# Reading a minibinder interface on GTPase Era

A phenylalanine on a loop marks this site on GTPase Era from Mycoplasma, where hydrophobic side chains lie among lysines, an arginine and glutamates. The binder is a 76-residue minibinder that meets it with two helices.

Target sequence: MKKSGIVVITGLASVGKSTLINKIAKNKVAIVSKYDQTTRNVIAHKISHDKVDYLLLDTPGFHKSFNKLSLFLNSEIKQAYKHAHACILIVDSSKKPNEEFSNLLKIMKSYEIDNLIVIYSKIDLIKNEDNINIADRLINESFIVIKTIKSNLIVDDINDIIDEGLEQLLVDDYEIPESELDENEKDNFEIREIIREKVLENTFQEVPHSVAVILESKSYNQEKKMFNIDCAIVTERESQKKIIIGKGGSMIKKIGIQARKELLSIYDCKINLKLFVKVEKEWRNDDYLIKSLGHKKWVL

Starting binder sequence: SKEEKLEKLADQLVEFTEVVIQAVEEITEDFKEKIKNAKGEEEKKKLIKDYIEDMELLVRIYSEFLKYIKRELEAV

Computed backbone of the complex, before any changes:
């Protein structure tokens, strides 16, 4: 009998969360989300493996701020943890635990998360083993760690090890909601998140928290077997735009190359990716822009 | 190798620093032109406030970048 339930995946920015999600959902799986009247949903992946079936909730992280986007994200995070049977915490093993990491743990505890599967990512980049030991001690002070995994997520396949841990936490009788599959919405979300991740990786924390990605057009050219994708990277300030563009366009070109490379690993076709940067002051408080980013409220 | 990692880190340091310097220069030139052409006290106040906020953000971004570089240097 397969174990089933809801699993939340979380971690600080750039820990490898998208890489792990892509490996777990490498096989074709439906994105399951419940749409409500507000068109805001939590993004979910339905995972079906040999021994476990679960709904994986991909949350954007924890923060406390006073604006419409932050209120939406905090609500989705609280809803996700309230219904979750298991939590996967990804920790970048190449970095010292800092105040941001400690704040993440405090927030997780305030949402009554007790049982964790912990993944120490980027194990190939460790220079100081104390980083893992410090993180591990901090985690174990507040949580029960069911499984600890050390991995280079780029090359390792850890799905069976994750499933072993999930089997201990998931339940026998949970009925995973049927999804209404919208392949276009799934594609749009994946494209935006890939680009957002590459912006985060290249701009060192402050820019990603106030940056959105809008998919302005997407089309497939049958004759060239080419996927044409136009995206806007939206910032609140001119200074952020200048950083994302970089000297002579060097940074946005680098972001585009990295994003295109990952898109090619997902789509079996040529990719023509065009990126622009726009400044829209206070976009995080603009309901219209938040909806255009595809954020949806999930009702369980 | 350690030497290759140090060269990559130095390249990152220079590259991002040049990006920040260029951003400061471009924002400053834009501000100088706009303040020269501004009409009235309210427009000038807004321009000055916007410029200060952009500079404050650049300082924060660069500070976080240097913290990242310091951590990466310690890891080598």
């Amino acid at each position: 009998m397969k174990k089933s339930g809801i699993v939340v995946i979380t971690g600080l920015a750039s820990v490898g969360k998208s890489t792990l999600i892509n490996k777990i959902a490498k096989n074709k799986v439906a994105i399951v989300s419940k749409y409500d009247q507000t068109t805001r949903n939590v993004i979910a992946h339905k995972i079906s493996h040999d021994k476990v079936d679960y709904l994986l909730l991909d949350t954007p992280g924890f923060h406390k701020s006073f604006n419409k986007l932050s209120l939406f994200l905090n609500s989705e995070i609280k809803q996700a943890y309230k219904h979750a049977h298991a939590c996967i915490l990804i920790v970048d093993s190449s970095k010292k635990p800092n105040e941001e990491f400690s704040n993440l743990l405090k927030i997780m505890k305030s949402y009554e998360i007790d049982n964790l599967i912990v993944i120490y990512s980027k194990i190939d980049l460790i220079k100081n083993e104390d980083n893992i030991n410090i993180a591990d001690r901090l985690i174990n002070e507040s949580f029960i760690v069911i499984k600890t995994i050390k991995s280079n997520l780029i090359v390792d396949d850890i799905n069976d090890i994750i499933d072993e841990g999930l089997e201990q936490l998931l339940v026998d009788d949970y009925e995973i909601p049927e999804s209404e599959l919208d392949e276009n919405e799934k594609d749009n979300f994946e494209i935006r998140e890939i680009i957002r991740e590459k912006v985060l990786e290249n701009t060192f924390q402050e820019v990603p928290h106030s940056v959105a990605v809008i998919l302005e057009s997407k089309s497939y050219n049958q004759e060239k077997k080419m996927f044409n994708i136009d995206c806007a990277i939206v910032t609140e300030r001119e200074s952020q735009k200048k950083i994302i563009i970089g000297k002579g366009g060097s940074m946005i070109k680098k972001i585009g190359i990295q994003a295109r490379k990952e898109l090619l690993s997902i789509y079996d076709c040529k990719i023509n990716l065009k990126l622009f940067v726009k400044v829209e002051k206070e976009w995080r408080n603009d309901d219209y822009l938040i909806k255009s980013l595809g954020h949806k409220k999930w009702v369980l | 190798s350690k030497e290759e990692k140090l060269e990559k880190l130095a390249d990152q340091l220079v590259e991002f620093t040049e990006v920040v310097i260029q951003a400061v220069e471009e924002i400053t030139e834009d501000f100088k032109e706009k303040i020269k052409n501004a009409k009235g006290e309210e427009e000038k106040k807004k321009l000055i406030k916007d410029y200060i906020e952009d500079m404050e953000l650049l300082v924060r971004i660069y500070s976080e970048f240097l913290k990242y570089i310091k951590r990466e240097l310690e890891a080598v």

That phenylalanine, target F204, lies against binder F16 from helix 1 and binder F65 and Y68 from helix 2. All structures and binding effects described here are computed, not measured. Each step mutates the binder and is compared with the running best, initially the starting design.

## Step 1: E18A

Q: Binder E18, on helix 1, only grazes target K247. What happens when it becomes alanine?

A: The variant scores about level with the running best, which stays unchanged. A18 makes no lasting target contact, and the glutamate probably contributes little.

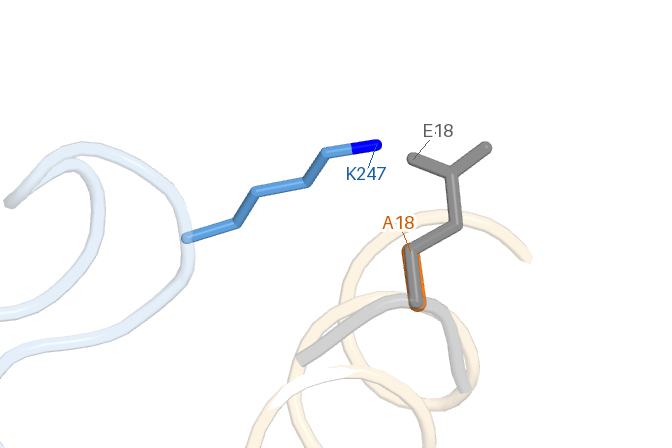
E18A beside target K247, with the old side chain gray, the new one orange and target residues blue. Each close-up shows one of several predicted models, with close polar atoms joined by dashes; the text follows the consensus of the predictions, so the two can differ.

## Step 2: K5W and D54N

Q: Binder K5, on helix 1, has no consistent target contact, while D54, on helix 2, sits against target S239 and hydrogen-bonds to its backbone and side chain. What do tryptophan at 5 and asparagine at 54 do?

A: They give a predicted gain, and both enter the running best. W5 finds no regular partner, and N54 keeps the aspartate's contacts. An amide may suit this spot by preserving the hydrogen bonds without putting negative charge near target E238, but neither mutation is tested alone.

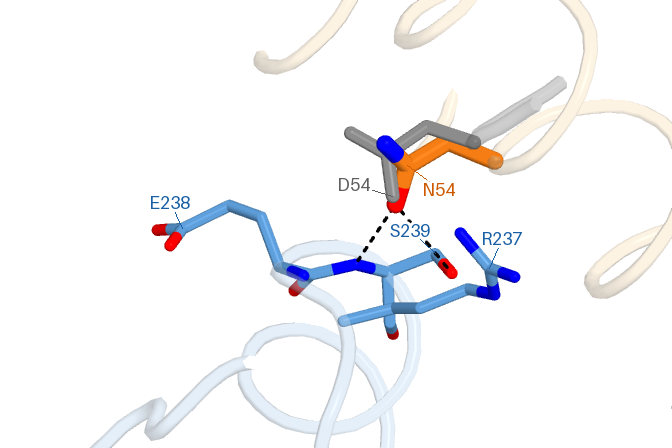
D54N with target R237, E238 and S239.

## Step 3: I61L

Q: Binder I61, on helix 2, brushes target T203, F204, Q205 and I243. How does its isomer leucine compare?

A: It scores far below the running best, so I61 stays. L61 rests on target V207, while binder F16 loses contact with target T203 and M251. Moving the side chain's branch point may disturb how both helices sit on the target.

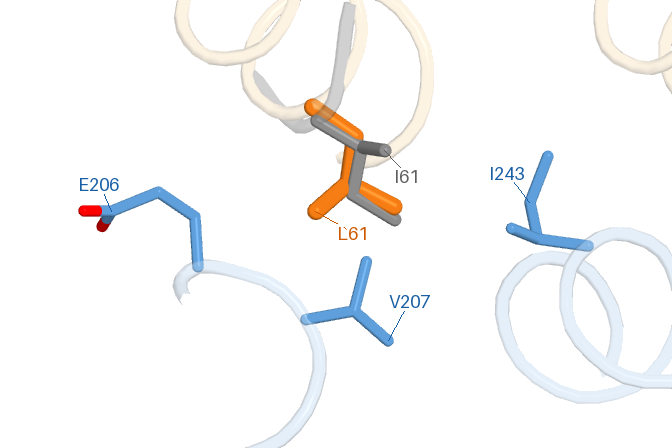
I61L with target E206, V207 and I243, the old binder overlaid on the new pose.

## Step 4: N54Q and L57H

Q: On helix 2, binder N54 hydrogen-bonds to target S239, and L57 lies against target R237 and Q240. What follows from glutamine at 54 and histidine at 57?

A: The predicted loss is large, and neither is kept. Q54 bonds to the backbone of S239 but no longer to its side chain. H57 retains the leucine's partners and bonds to S239, while binder E53 stops packing against R237. The longer amide or the polar ring may fit poorly; their effects cannot be separated.

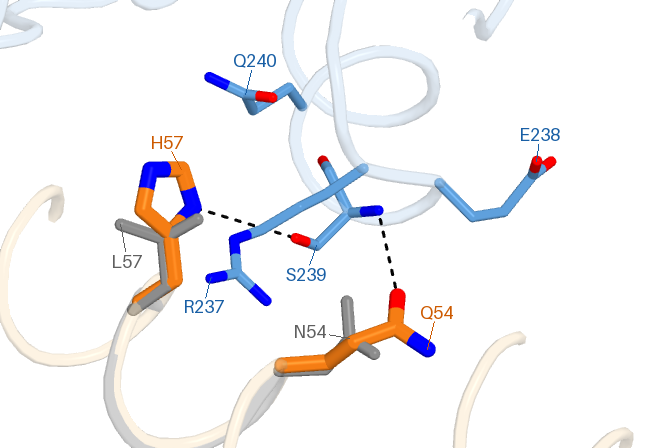
N54Q and L57H in overlay, with target R237, E238, S239 and Q240.

## Step 5: V19W and I27Q

Q: On helix 1, binder V19 touches target I243 and G246, and I27 touches target S239 and K242. How do tryptophan at 19 and glutamine at 27 fare?

A: They are predicted to weaken binding greatly, and the running best stands. The binder cannot be placed reliably, so its new contacts are unknown. Tryptophan may be too bulky where the helix approaches a glycine, or glutamine may sacrifice useful nonpolar packing.

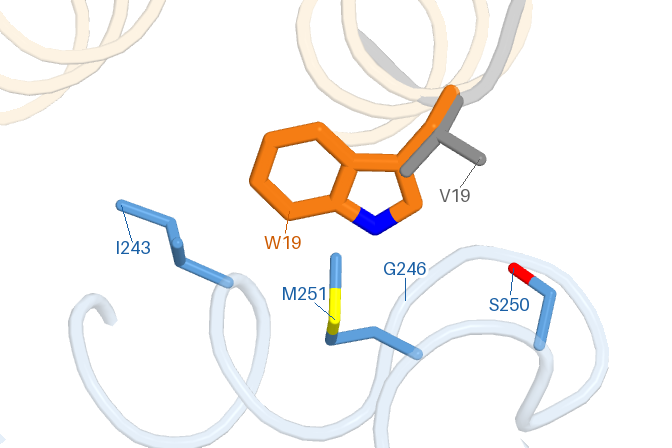
V19W in overlay, with target I243, G246, S250 and M251.

## Step 6: E53Q and L58E

Q: On helix 2, binder E53 packs against target R237 and forms a salt bridge with it, while L58 covers target S239 and I243. What if 53 loses its charge and 58 gains one?

A: This pair scores far below the running best and is dropped. No dependable binding arrangement emerges. Glutamine cannot form the salt bridge, and burying glutamate against isoleucine is usually costly, so either could be responsible.

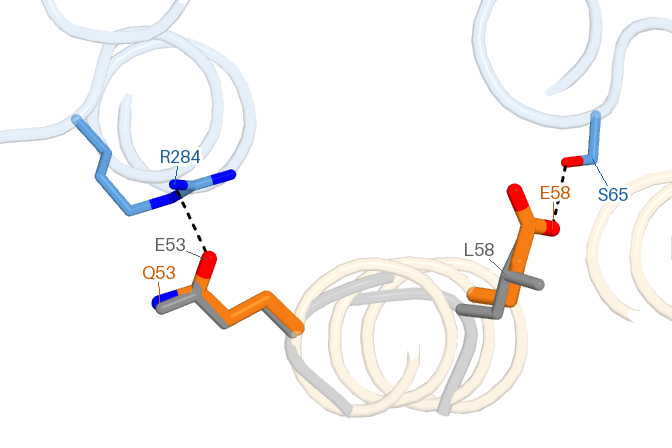
E53Q and L58E in overlay, with target S65 and R284.

## Step 7: I27H and E64F

Q: Binder I27 meets target S239 and K242, and E64, on helix 2, lies against the similarly charged target E206. What comes of histidine at 27 and phenylalanine at 64?

A: A large predicted loss leaves the running best in place. The binder's position is uncertain, so contacts offer no explanation. Any relief of repulsion seems outweighed by a poor fit of one or both rings.

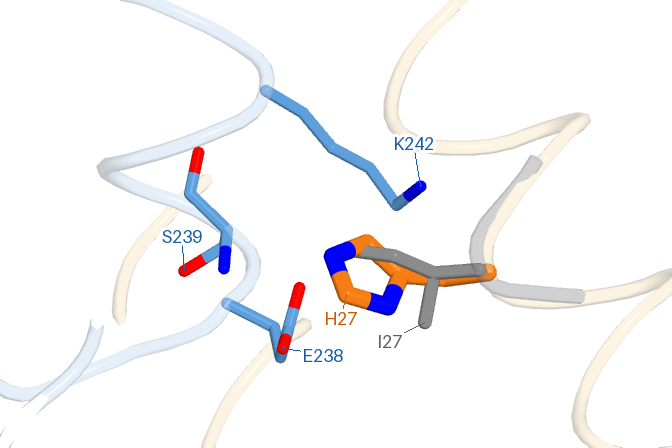
I27H in overlay, with target E238, S239 and K242.

## Step 8: I27Q and R60Y

Q: Binder I27 rests on target S239 and K242, whereas R60, on helix 2, just reaches target E206. How does glutamine at 27 perform alongside tyrosine at 60?

A: Binding is predicted to weaken sharply, and neither mutation is carried forward. The modelled placement is unreliable. I27Q is shared with step 5, which casts suspicion on it without clearing R60Y.

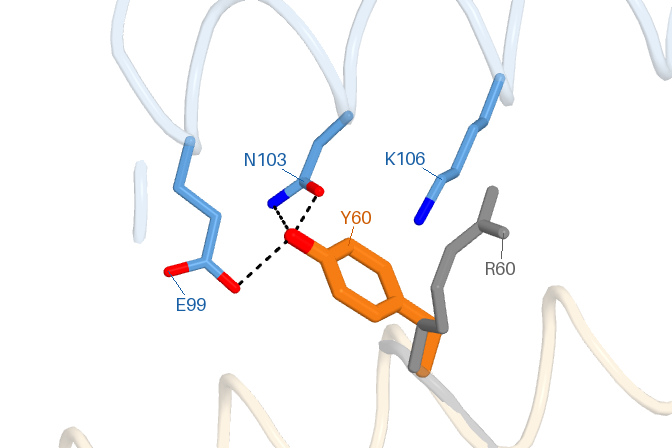
R60Y in overlay, with target E99, N103 and K106.

## Step 9: I27M and I61R

Q: Binder I27 contacts target S239 and K242, and I61 lightly touches target T203, F204, Q205 and I243. What is the effect of methionine at 27 and arginine at 61?

A: The variant scores far below the running best and is set aside. It has no trustworthy pose. Arginine would bring a long, charged side chain into largely nonpolar surroundings, though methionine's different shape could also matter.

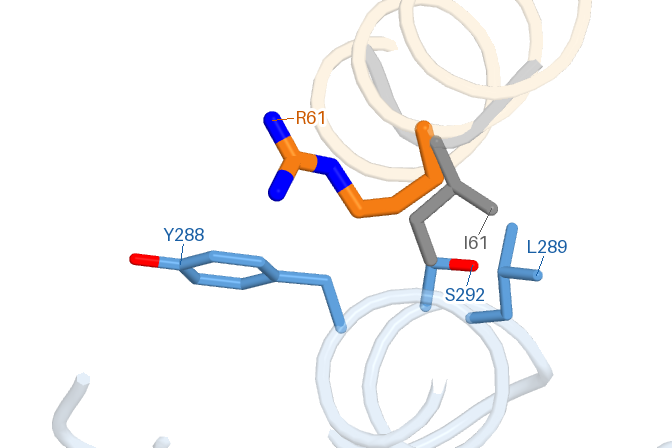
I61R in overlay, with target Y288, L289 and S292.

## Step 10: E64N

Q: Binder E64 holds its negative charge close to target E206. What does a shorter, neutral asparagine do there?

A: It is predicted to strengthen binding and joins the running best. N64 hydrogen-bonds to the backbone of target F204 and packs against F204 and E206. The benefit probably comes from exchanging charge repulsion for a bond to the loop's available backbone.

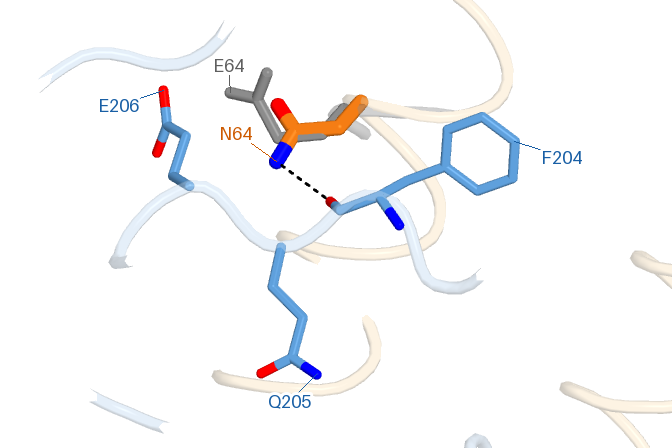
E64N with target F204, Q205 and E206.

## Step 11: E15F and D30E

Q: Neither E15 nor D30, both on binder helix 1, touches the target consistently. What changes with phenylalanine at 15 and glutamate at 30?

A: The pair scores above the running best, and both are kept. F15 lies against target S250, M251 and K254. E30 forms a salt bridge with target K242, though it also approaches the negative E238. Binder R60 now packs against target E206, while binder N64 loses its packing but retains its hydrogen bond.

An aromatic ring plausibly suits methionine and the hydrocarbon stem of lysine, and glutamate reaches farther than aspartate. Either mutation, or both, could supply the predicted gain.

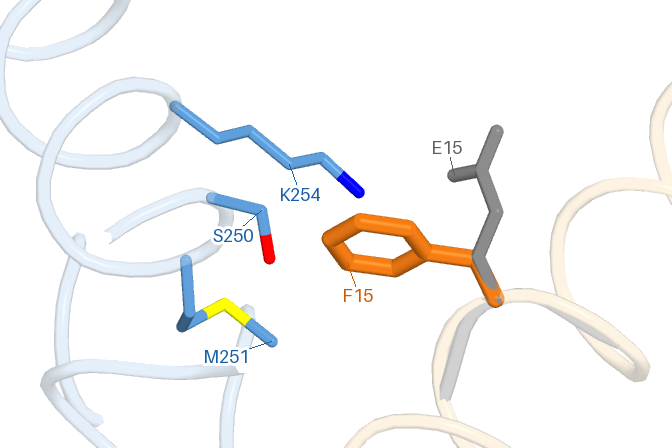
E15F in overlay, with target S250, M251 and K254.

## Step 12: L57E

Q: Binder L57 leans on target R237 and Q240. How does glutamate compare?

A: It brings a predicted loss, so L57 remains. E57 keeps those partners and hydrogen-bonds to Q240, but forms no salt bridge with R237. Binder N64 gains packing and a hydrogen bond with target E206, while binder F16, V20 and R60 lose their packing against target T203, I243 and E206, respectively. The new polar contacts apparently do not make up for the looser fit.

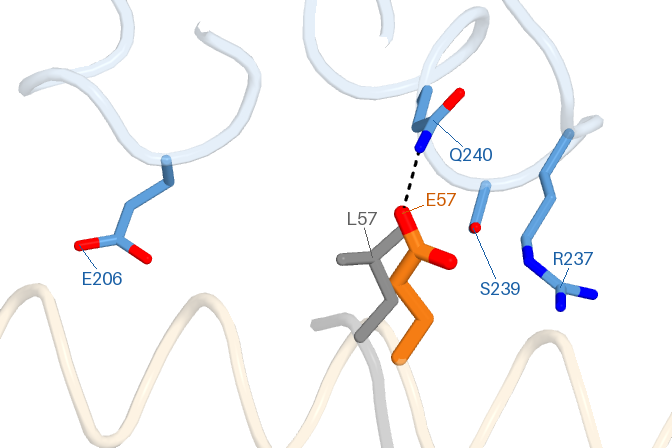
L57E with target E206, R237, S239 and Q240.

## Step 13: N54L

Q: Binder N54 hydrogen-bonds to the backbone and side chain of target S239. What happens with leucine, similar in size but nonpolar?

A: The predicted loss is large, and N54 is retained. No convincing pose is found. Leucine's side chain cannot hydrogen-bond, which suggests that the bonds to S239 help anchor the binder.

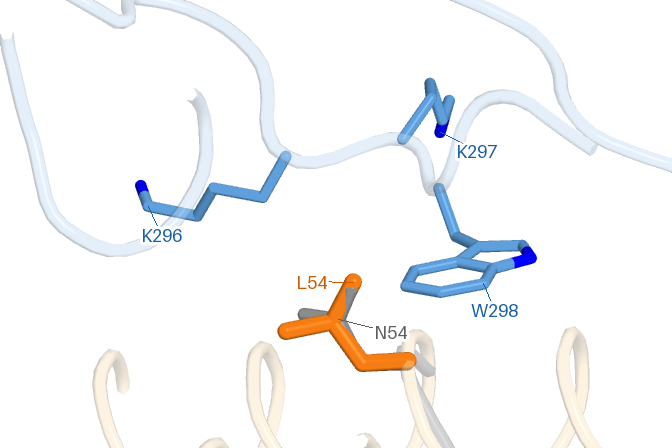
N54L in overlay, with target K296, K297 and W298.

## Step 14: F16W and N64Y

Q: Binder F16 sits among target T203, F204, I243 and M251, and N64 bonds to the backbone of F204. How do tryptophan at 16 and tyrosine at 64 fare?

A: They score far below the running best and are not adopted. W16 keeps the same partners, while Y64 lies against target Q205 and E206 without the backbone bond. Binder E18 gains a salt bridge to target K247, and binder I61 meets target V207, but binder F15 and V20 part from target K254 and I243, respectively. Extra bulk may shift helix 1, or the missing bond may be the cost.

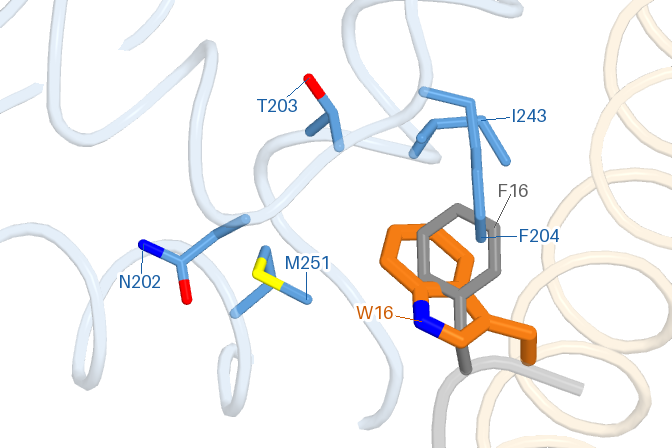
F16W with target N202, T203, F204, I243 and M251.

## The resulting design

The overall best is the step 11 design, carrying K5W, E15F, D30E, D54N and E64N. It scores far above the start, and its interface is predicted with confidence.

Final binder sequence: SKEEWLEKLADQLVFFTEVVIQAVEEITEEFKEKIKNAKGEEEKKKLIKDYIENMELLVRIYSNFLKYIKRELEAV

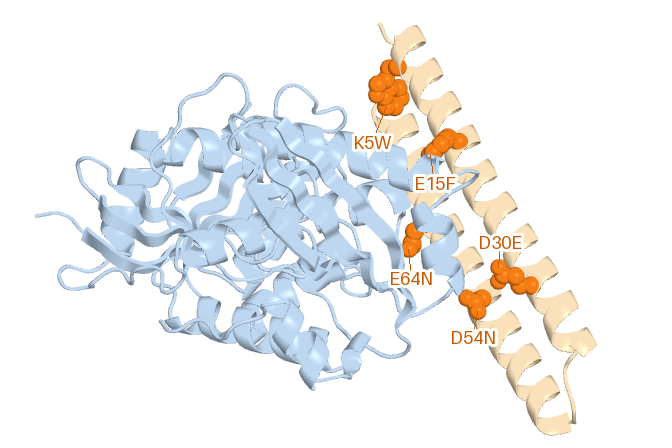
The whole final complex, with the target pale blue, the binder pale orange and side chains that differ from the start as orange spheres.

## What this target wants from a binder

The predictions favor a closely fitted hydrophobic center. Binder F16, I61, F65 and Y68 gather around target F204, while binder F16, V19, V20 and L58 cover target I243, and binder F15 extends the patch over target M251. Isoleucine is preferred to leucine at binder position 61, and leucine to glutamate at 57. Binder I27 also seems worth keeping, although it is never changed alone.

Short, neutral amides are favored at binder 54 and 64, where they bond to target S239 and the backbone of target F204. Around the edge, the model pairs opposite charges: binder E26 and E30 with target K242, binder D50 with target K281, binder E53 with target R237, and binder R60 with target E206.

The predictions argue against a nonpolar side chain at binder 54. With less certainty, because those mutations come in pairs, they also disfavor a longer amide there, tryptophan at 16 or 19, aromatic rings at 64, and charges at 58 or 61.